Target, a colicin D immunity protein domain-containing protein from Actinomycetes: MPENTGVGRQIAALRSFVAGSITGAELESVWFAGRRLAMAQGERVRQPFERMLDDVFFILEDEYCGDPALRGPEDLSDGAMQVRLESELDRLAALDGPP

Starting binder, a nanobody: QVQLVESGGGLVQAGDSLRLSCAASGRYANPKRAGWFRQALGKEREFVAVILRDGDTTYYTDSVKGRFTISRDNAKNTVYLQMNSLKPEDTAVYYCARVPRRFSPDTYDPSLIDYWGQGTQVTVSS

Co-folded model of the target and the binder:
């Protein structure tokens, strides 16, 4: 994805978090800002890619809390979240071509 | 995809009770936080109540405390709002929503909500 798009920023944030270069709180901030930008700009992606972005959205809303001070016992740890998001990025790599 | 469908609205008299239901369907039908909002004619949509997935953690806007009770049945993917002692001021379209972000009573800003139901009208006459 082009770096200037909202979707491109979402993907870059996922890669940075999996690599350990940003925190969970930074991931949430950047990823949701990218989502808002993509919606504001009317960005469109192929249906399988859209489903993948939806899966990440719901993981971030329902399974993960980026601020450890607010994290509950049912929330994914940072390490578990990195593994989970790496799996989602592998699905993106399996989709030939751009989103 | 997530769909939210409200029901149970209607026209009632002041002092009456109503129970609203919000049935969720789709892959992500059991959210960590679910809530009710309302919008009176000519006004902004406002927070009413939120319930967490545990079914026990709830928060209410001040004007409904003691009169409204939010509950959920996770097996049916349904959230309820029991509204007692209704007042004309409660007249609004009531919306259920998936409430984002980790738990913060000060952050139930409607502009942060991505998934809304279609709404159900509640009208309370004097």
């Amino acid at each position: 994805m082009p770096e200037n798009t909202g979707v491109g920023r979402q993907i870059a944030a996922l890669r940075s978090f999996v690599a350990g270069s940003i925190t969970g709180a930074e991931l949430e901030s950047v990823w949701f800002a990218g989502r808002r930008l993509a919606m504001a700009q009317g960005e469109r992606v192929r249906q399988p890619f859209e489903r993948m972005l939806d899966d990440v959205f719901f993981i971030l809303e329902d399974e993960y809390c980026g601020d450890p001070a607010l994290r509950g016992p049912e929330d994914l740890s940072d390490g578990a979240m990195q593994v989970r998001l790496e799996s989602e990025l592998d699905r993106l790599a399996a989709l030939d071509g751009p989103p | 995809q997530v769909q939210l469908v409200e029901s149970g609205g209607g026209l009632v008299q002041a002092g009456d009770s109503l129970r609203l239901s919000c049935a969720a369907s789709g892959r992500y039908a059991n959210p960590k936080r679910a809530g009710w909002f309302r919008q009176a004619l000519g006004k902004e949509r406002e927070f009413v109540a939120v319930i967490l997935r545990d079914g026990d953690t709830t928060y209410y806007t001040d004007s409904v405390k003691g009169r409204f009770t939010i509950s959920r049945d996770n097996a049916k993917n349904t959230v309820y709002l029991q509204m007692n002692s209704l007042k004309p001021e409660d007249t609004a379209v009531y919306y259920c929503a998936r409430v984002p972000r980790r738990f913060s009573p000060d952050t139930y800003d409607p502009s942060l909500i991505d998934y809304w139901g279609q709404g159900t009208q509640v009208t309370v006459s004097s």

The site is mostly helical. The target's Phe57 and Phe58 sit among its acidic Asp54, Asp55, Glu61 and Asp62, with Arg35, Arg36, Leu70 and a loop's Asp75 also on this surface. Numbering is sequential along each chain, not by an antibody scheme. All structures are predictions, and the verdicts on binding are computed from them, not measured.

## Mutant 1

When proline 31 to serine and serine 104 to arginine are introduced into the starting binder, predicted binding improves. CDR1 position 31 only grazes target Asp62 with either side chain. In CDR3, Ser104 has no lasting contact, while the longer arginine reaches target Leu70. The binder's Gln1 also picks up target Asp54 and Phe58. The added contact plausibly helps, though neither substitution is tested alone. This becomes the running best.

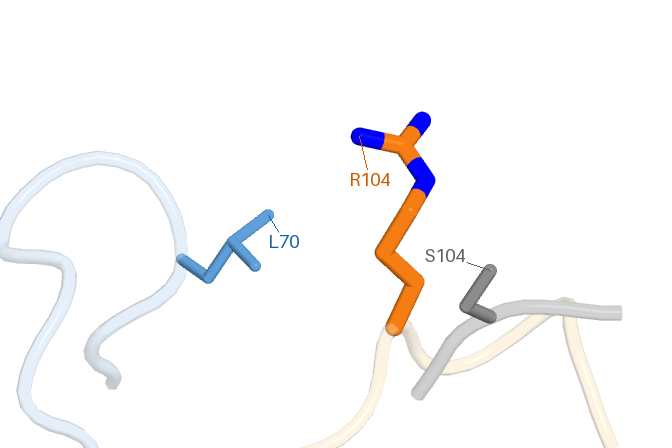
Serine 104 to arginine beside target Leu70, with the old side chain gray, the new one orange and target residues blue. Throughout, dashed lines are the polar contacts of just the one model drawn; the text follows the consensus of the predictions, so the two can differ.

## Mutant 2

The predicted effect on affinity of tyrosine 28 to phenylalanine, arginine 53 to isoleucine, arginine 98 to proline and proline 100 to serine is strongly detrimental. No reliable pose emerges. In the running best, Tyr28 hydrogen-bonds to target Asp55, Pro100 touches target Glu61, and Arg53 (CDR2) and Arg98 (CDR3) both pair with target Asp62. Removing two positive charges from an acidic site is a plausible cause.

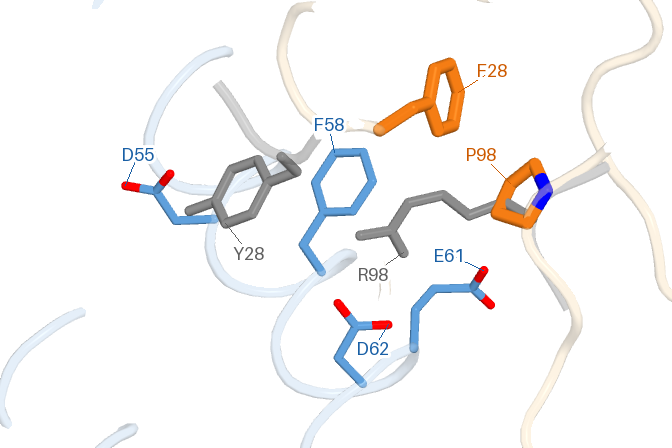
Arginine 98 to proline and tyrosine 28 to phenylalanine, laid onto the earlier pose, with target Asp55, Phe58, Glu61 and Asp62.

## Mutant 3

Arginine 27 to aspartate with serine 31 to lysine likely makes a much looser binder than the running best, with no dependable placement. Arg27 forms a salt bridge with target Asp55, despite lying near target Arg51. Aspartate would turn that attraction into repulsion, although the lysine may contribute too.

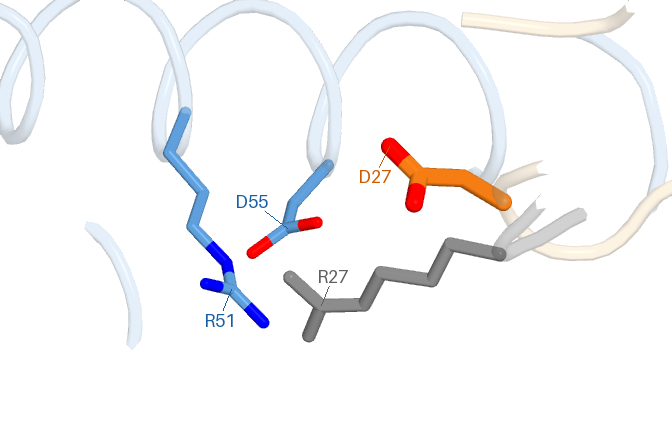
Arginine 27 to aspartate, laid onto the earlier pose, with target Arg51 and Asp55.

## Mutant 4

The binder with arginine 98 to proline and tyrosine 115 to methionine is a far weaker predicted hit, and its pose is unresolved. Both original CDR3 side chains lie against target Phe58, and Tyr115 also covers target Phe57. The substitutions remove an aromatic ring and the bridge to target Asp62, and proline may distort the base of the loop.

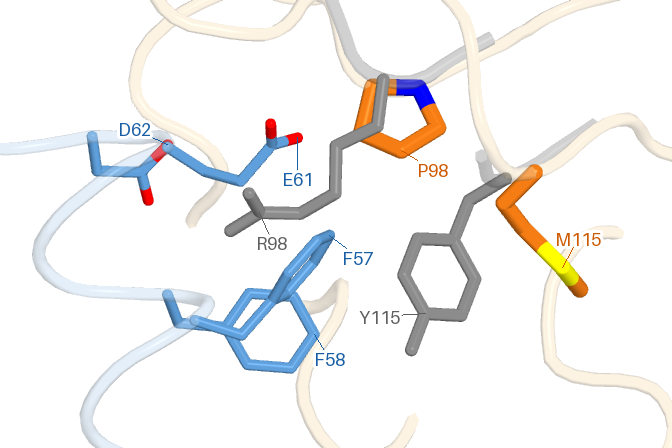
Arginine 98 to proline and tyrosine 115 to methionine, laid onto the earlier pose, with target Phe57, Phe58, Glu61 and Asp62.

## Mutant 5

For arginine 27 to glycine with arginine 101 to phenylalanine, computed binding is much weaker. The binder finds no convincing position. In the running best, CDR3's Arg101 pairs with target Asp75, hydrogen-bonds to the backbone of target Glu61 and Leu70, and touches target Asp62 and Cys65. Its salt bridge and Arg27's go together, so their shares cannot be separated.

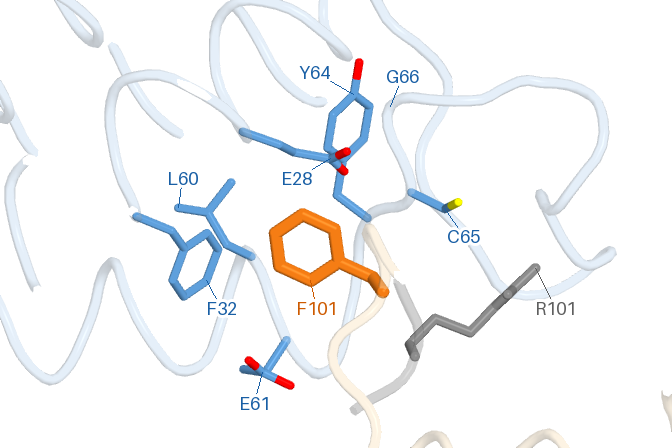
Arginine 101 to phenylalanine, with target Phe32, Glu61, Tyr64 and Cys65.

## Mutant 6

With arginine 98 to serine, proline 100 to valine, arginine 101 to asparagine and aspartate 114 to lysine, the modelled interface is likely far worse. No trustworthy pose results. CDR3 gives up two arginines that face target acids, and lysine would put a positive charge where Asp114 pairs with target Arg35.

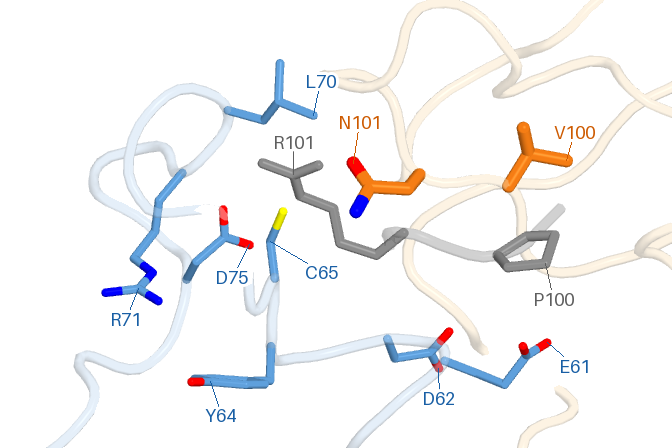
Arginine 101 to asparagine and proline 100 to valine, laid onto the earlier pose, with target Glu61, Asp62, Leu70 and Asp75.

## Mutant 7

When lysine 32 to leucine and arginine 101 to asparagine enter the running best, predicted binding weakens. CDR1's Lys32 contacts target Asp62 and pairs with target Glu74, whereas leucine holds nothing. Asn101 keeps the backbone bond to target Glu61 but offers target Asp75 only a neutral hydrogen bond. The binder's Arg53 switches from target Asp62 to Glu74. Reduced charge pairing may explain the decline, and the mutant is dropped.

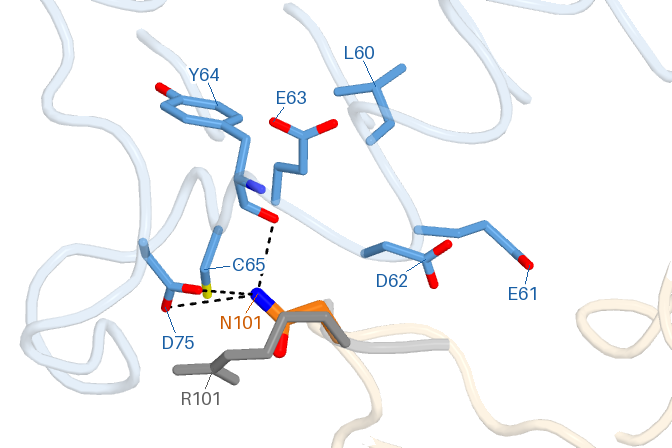
Arginine 101 to asparagine, with target Glu61, Asp62, Cys65 and Asp75.

## Mutant 8

The expected effect on affinity of tyrosine 28 to glutamine with arginine 104 to lysine is very unfavorable, and the pose is uncertain. Tyr28 rests on target Asp55 and Phe58, and Arg104 on target Leu70. Lysine preserves the charge, while glutamine puts a polar amide against a phenyl ring, making it the likelier culprit.

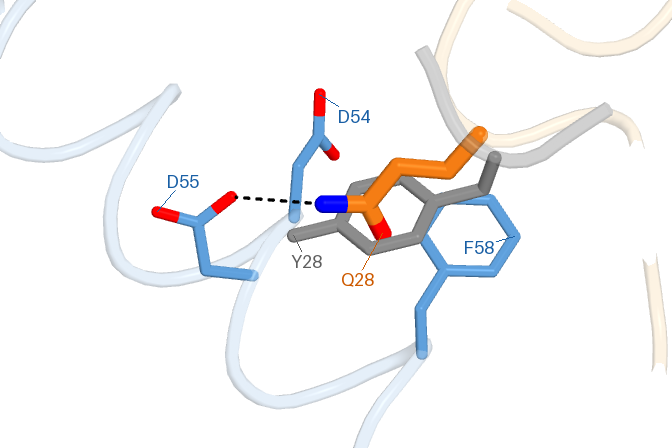
Tyrosine 28 to glutamine, with target Asp54, Asp55 and Phe58.

## Mutant 9

Proline 100 to phenylalanine with tyrosine 115 to arginine likely loosens binding greatly, leaving no credible pose. A bulky ring replaces the compact proline beside target Glu61, and a charged side chain replaces the ring covering target Phe57 and Phe58. Either could disturb the seating of CDR3.

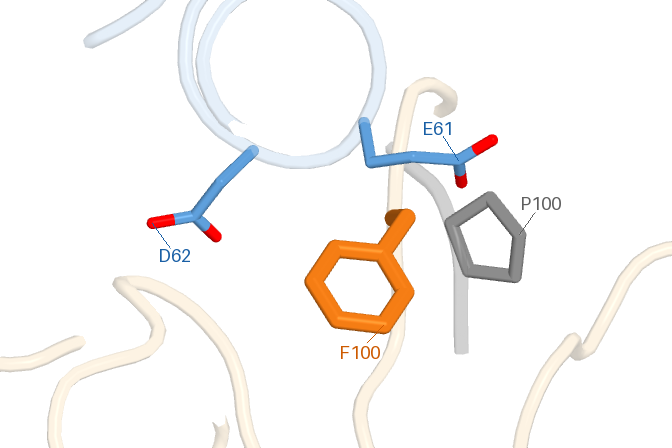
Proline 100 to phenylalanine, with target Glu61 and Asp62.

## Mutant 10

The binder with serine 31 to proline, leucine 52 to glutamate, arginine 101 to alanine and leucine 112 to glutamate is a stronger predicted hit. The pose shifts. CDR3's Glu112 pairs with target Arg36, where leucine had no partner. The restored Pro31 still only brushes target Asp62, and position 52 stays out of contact.

Ala101 gives up the arginine's whole network, but the binder's Lys32 moves from target Glu74 to Asp75 and bonds to the backbone of target Tyr64. These gains may offset that loss and the loss of Arg53's bridge to target Asp62. Arg101 is thus dispensable in this setting. All four substitutions carry forward.

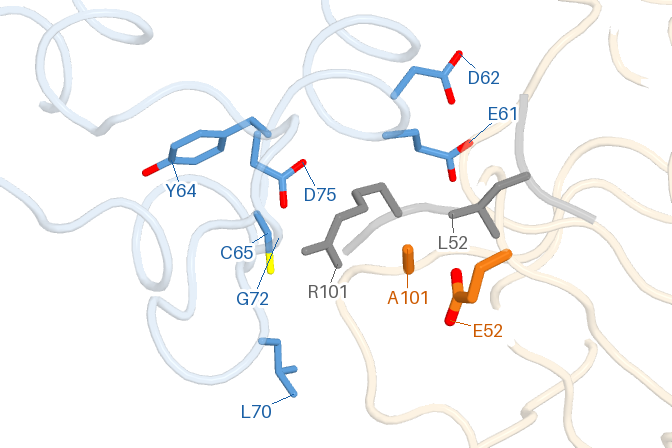
Arginine 101 to alanine and leucine 52 to glutamate, with target Glu61, Asp62, Leu70 and Asp75.

## Mutant 11

For tyrosine 28 to leucine, arginine 53 to leucine, arginine 98 to isoleucine and aspartate 114 to serine, computed binding is far weaker. The binder shifts, and Leu28 keeps contact with target Phe58 but not Asp55. Leu53 is out of contact, and Ile98 loses target Phe58, Glu61 and Asp62. Ser114 trades the bridge to target Arg35 for a hydrogen bond to target Glu61, and the binder's Glu112 leaves target Arg36. The lost salt bridges probably matter most.

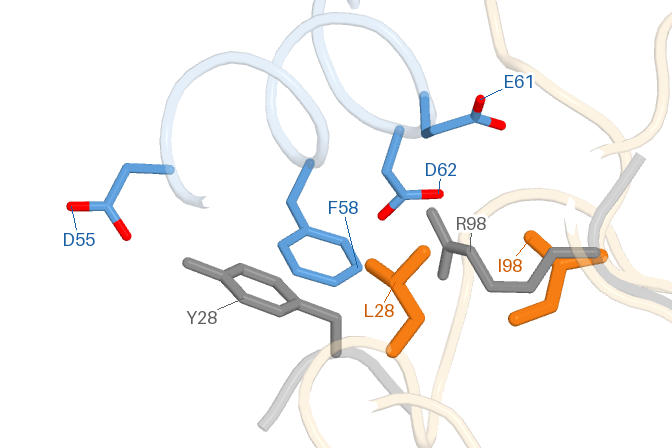
Tyrosine 28 to leucine and arginine 98 to isoleucine, with target Asp55, Phe58, Glu61 and Asp62.

## Mutant 12

With tyrosine 28 to leucine and aspartate 56 to serine, the modelled interface is likely better. Leu28 still meets target Phe58, so the tyrosine's hydrogen bond to target Asp55 appears expendable. The binder's Arg27 now settles against both residues, while its Gln1 and Val2 leave target Phe58. CDR2 position 56 has no contact before or after, though shedding a negative charge may suit this acidic site. Both substitutions join the running best.

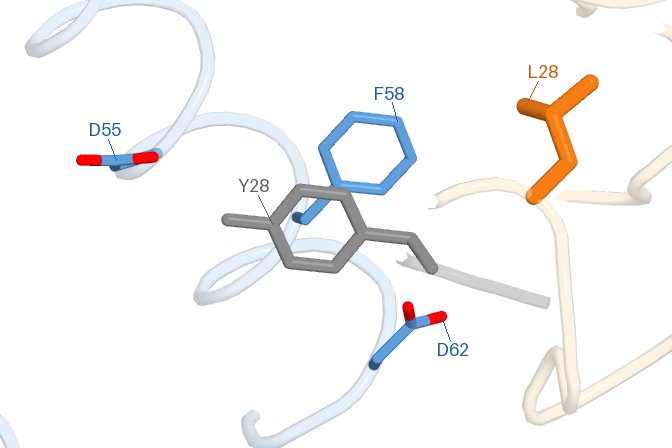
Tyrosine 28 to leucine, with target Asp55, Phe58 and Asp62.

## Mutant 13

When arginine 98 to lysine and glutamate 112 to proline are introduced, predicted binding weakens sharply. Lys98 retains the arginine's contacts with target Phe58, Glu61 and Asp62. Pro112, however, cannot pair with target Arg36, and the binder's Arg102 leaves target Glu28. This points toward position 112 without clearing the lysine.

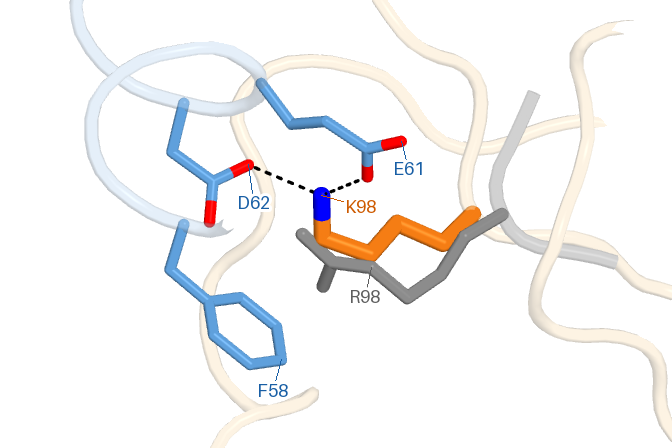
Arginine 98 to lysine, with target Phe58, Glu61 and Asp62.

## Mutant 14

The predicted effect on affinity of leucine 28 to isoleucine with proline 31 to valine is severely detrimental, with no settled pose. Leu28 lies on target Phe58, and Pro31 only skims target Asp62. These contacts hardly explain so large a drop, though two beta-branched residues might reshape CDR1.

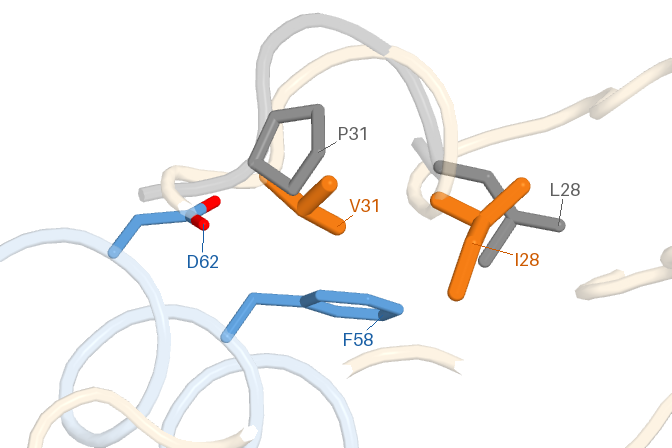
Leucine 28 to isoleucine and proline 31 to valine, with target Phe58 and Asp62.

## Mutant 15

Arginine 27 to lysine, alanine 101 to proline, arginine 102 to serine and tyrosine 115 to isoleucine likely make a far looser binder, which cannot be placed reliably. CDR3's Arg102 lies against target Glu28 and Phe32 and pairs with target Glu61, all probably beyond serine's reach. Isoleucine also removes the ring over target Phe57 and Phe58. The effects at positions 27 and 101 cannot be separated from these.

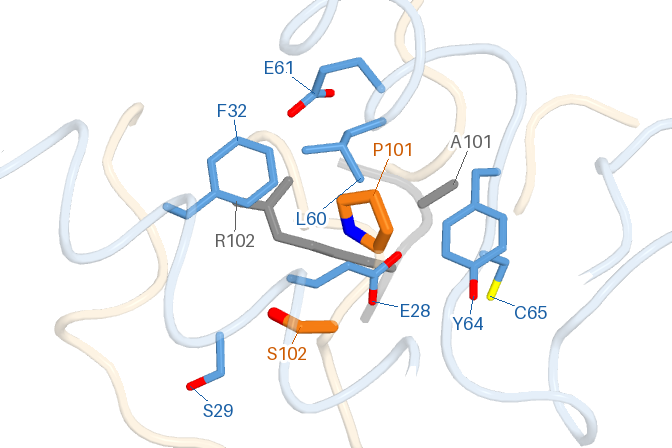
Arginine 102 to serine and alanine 101 to proline, with target Glu28, Phe32, Glu61 and Cys65.

## Mutant 16

The binder with lysine 32 to arginine, alanine 34 to valine, tyrosine 108 to glycine and glutamate 112 to leucine is a much weaker predicted hit. Arg32 keeps target Asp75 and adds Glu74, but Leu112 loses target Arg36. As in mutant 13, removing Glu112 coincides with Arg102 leaving target Glu28. Positions 34 and 108 make no steady contact, though they could affect loop support.

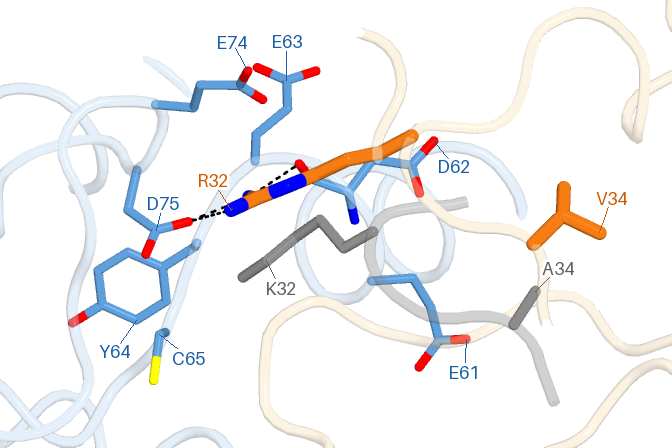
Lysine 32 to arginine and alanine 34 to valine, with target Asp62, Tyr64, Glu74 and Asp75.

## Mutant 17

For leucine 28 to isoleucine with arginine 53 to threonine, computed binding is much weaker. Ile28 still touches target Phe58, but Thr53 loses the arginine's hydrogen bond to the backbone of target Asp62. The binder's Lys32 also lets go of target Tyr64. Either the lost arginine or isoleucine's shape, shared with mutant 14, could be responsible.

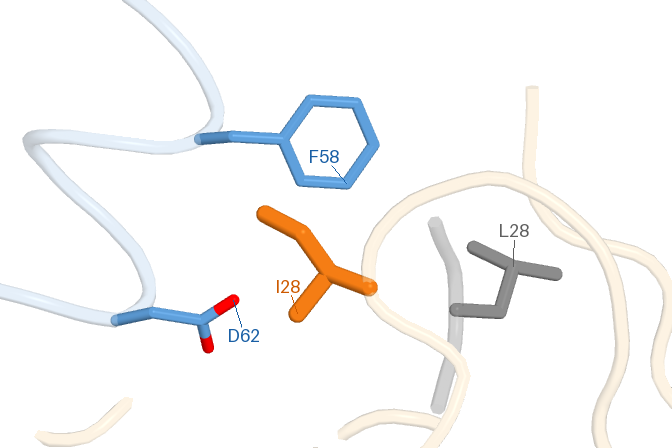
Leucine 28 to isoleucine, with the old binder laid onto the new pose beside target Phe58 and Asp62.

## Mutant 18

With arginine 102 to valine and aspartate 114 to glutamate, the modelled interface is likely much worse. Glu114 keeps target Arg35 and Phe57 and also reaches target Met39. Val102 retains only target Glu28, losing Phe32 and the salt bridge to Glu61, which makes it the more probable cause.

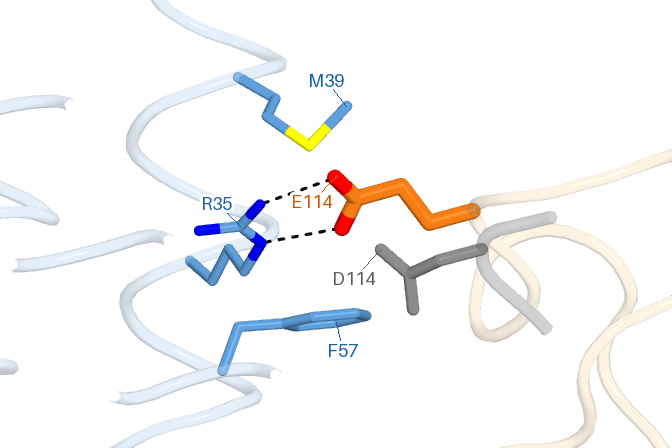
Aspartate 114 to glutamate, with target Arg35, Met39 and Phe57.

## What the predictions favor

The best design overall is mutant 12: QVQLVESGGGLVQAGDSLRLSCAASGRLANPKRAGWFRQALGKEREFVAVIERDGSTTYYTDSVKGRFTISRDNAKNTVYLQMNSLKPEDTAVYYCARVPARFRPDTYDPSEIDYWGQGTQVTVSS

It differs from the start by Leu28, Glu52, Ser56, Ala101, Arg104 and Glu112. Its interface is modelled with confidence, and its predicted binding is far better.

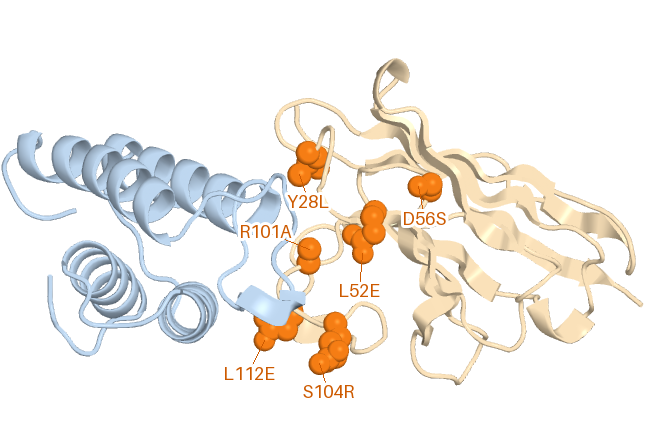
The whole final complex, with the target pale blue, the binder pale orange and side chains that differ from the start as orange spheres.

Every mutant combines substitutions, so preferences at single positions are inferences. The predictions favor hydrophobic cover for the target's Phe57 and Phe58, supplied by the binder's Tyr115, Leu28 and the long side chains of Arg27 and Arg98.

Around that patch, they favor matched charges. The binder's Arg27 meets target Asp55, Lys32 meets Asp75, Arg98 meets Glu61 and Asp62, and Arg102 meets Glu61. The target's Arg35 and Arg36 call for acids, here the binder's Asp114 and Glu112. At the edges, the binder's Arg53 reaches the backbone of target Asp62 and its Arg104 rests on target Leu70, while position 101 can be small.

The predictions argue against neutralizing or reversing the paired charges, replacing the ring at binder position 115, or putting isoleucine or glutamine at position 28. Even substitutions that keep the charge appear only in mutants predicted to bind much more weakly, so they cannot be assumed safe.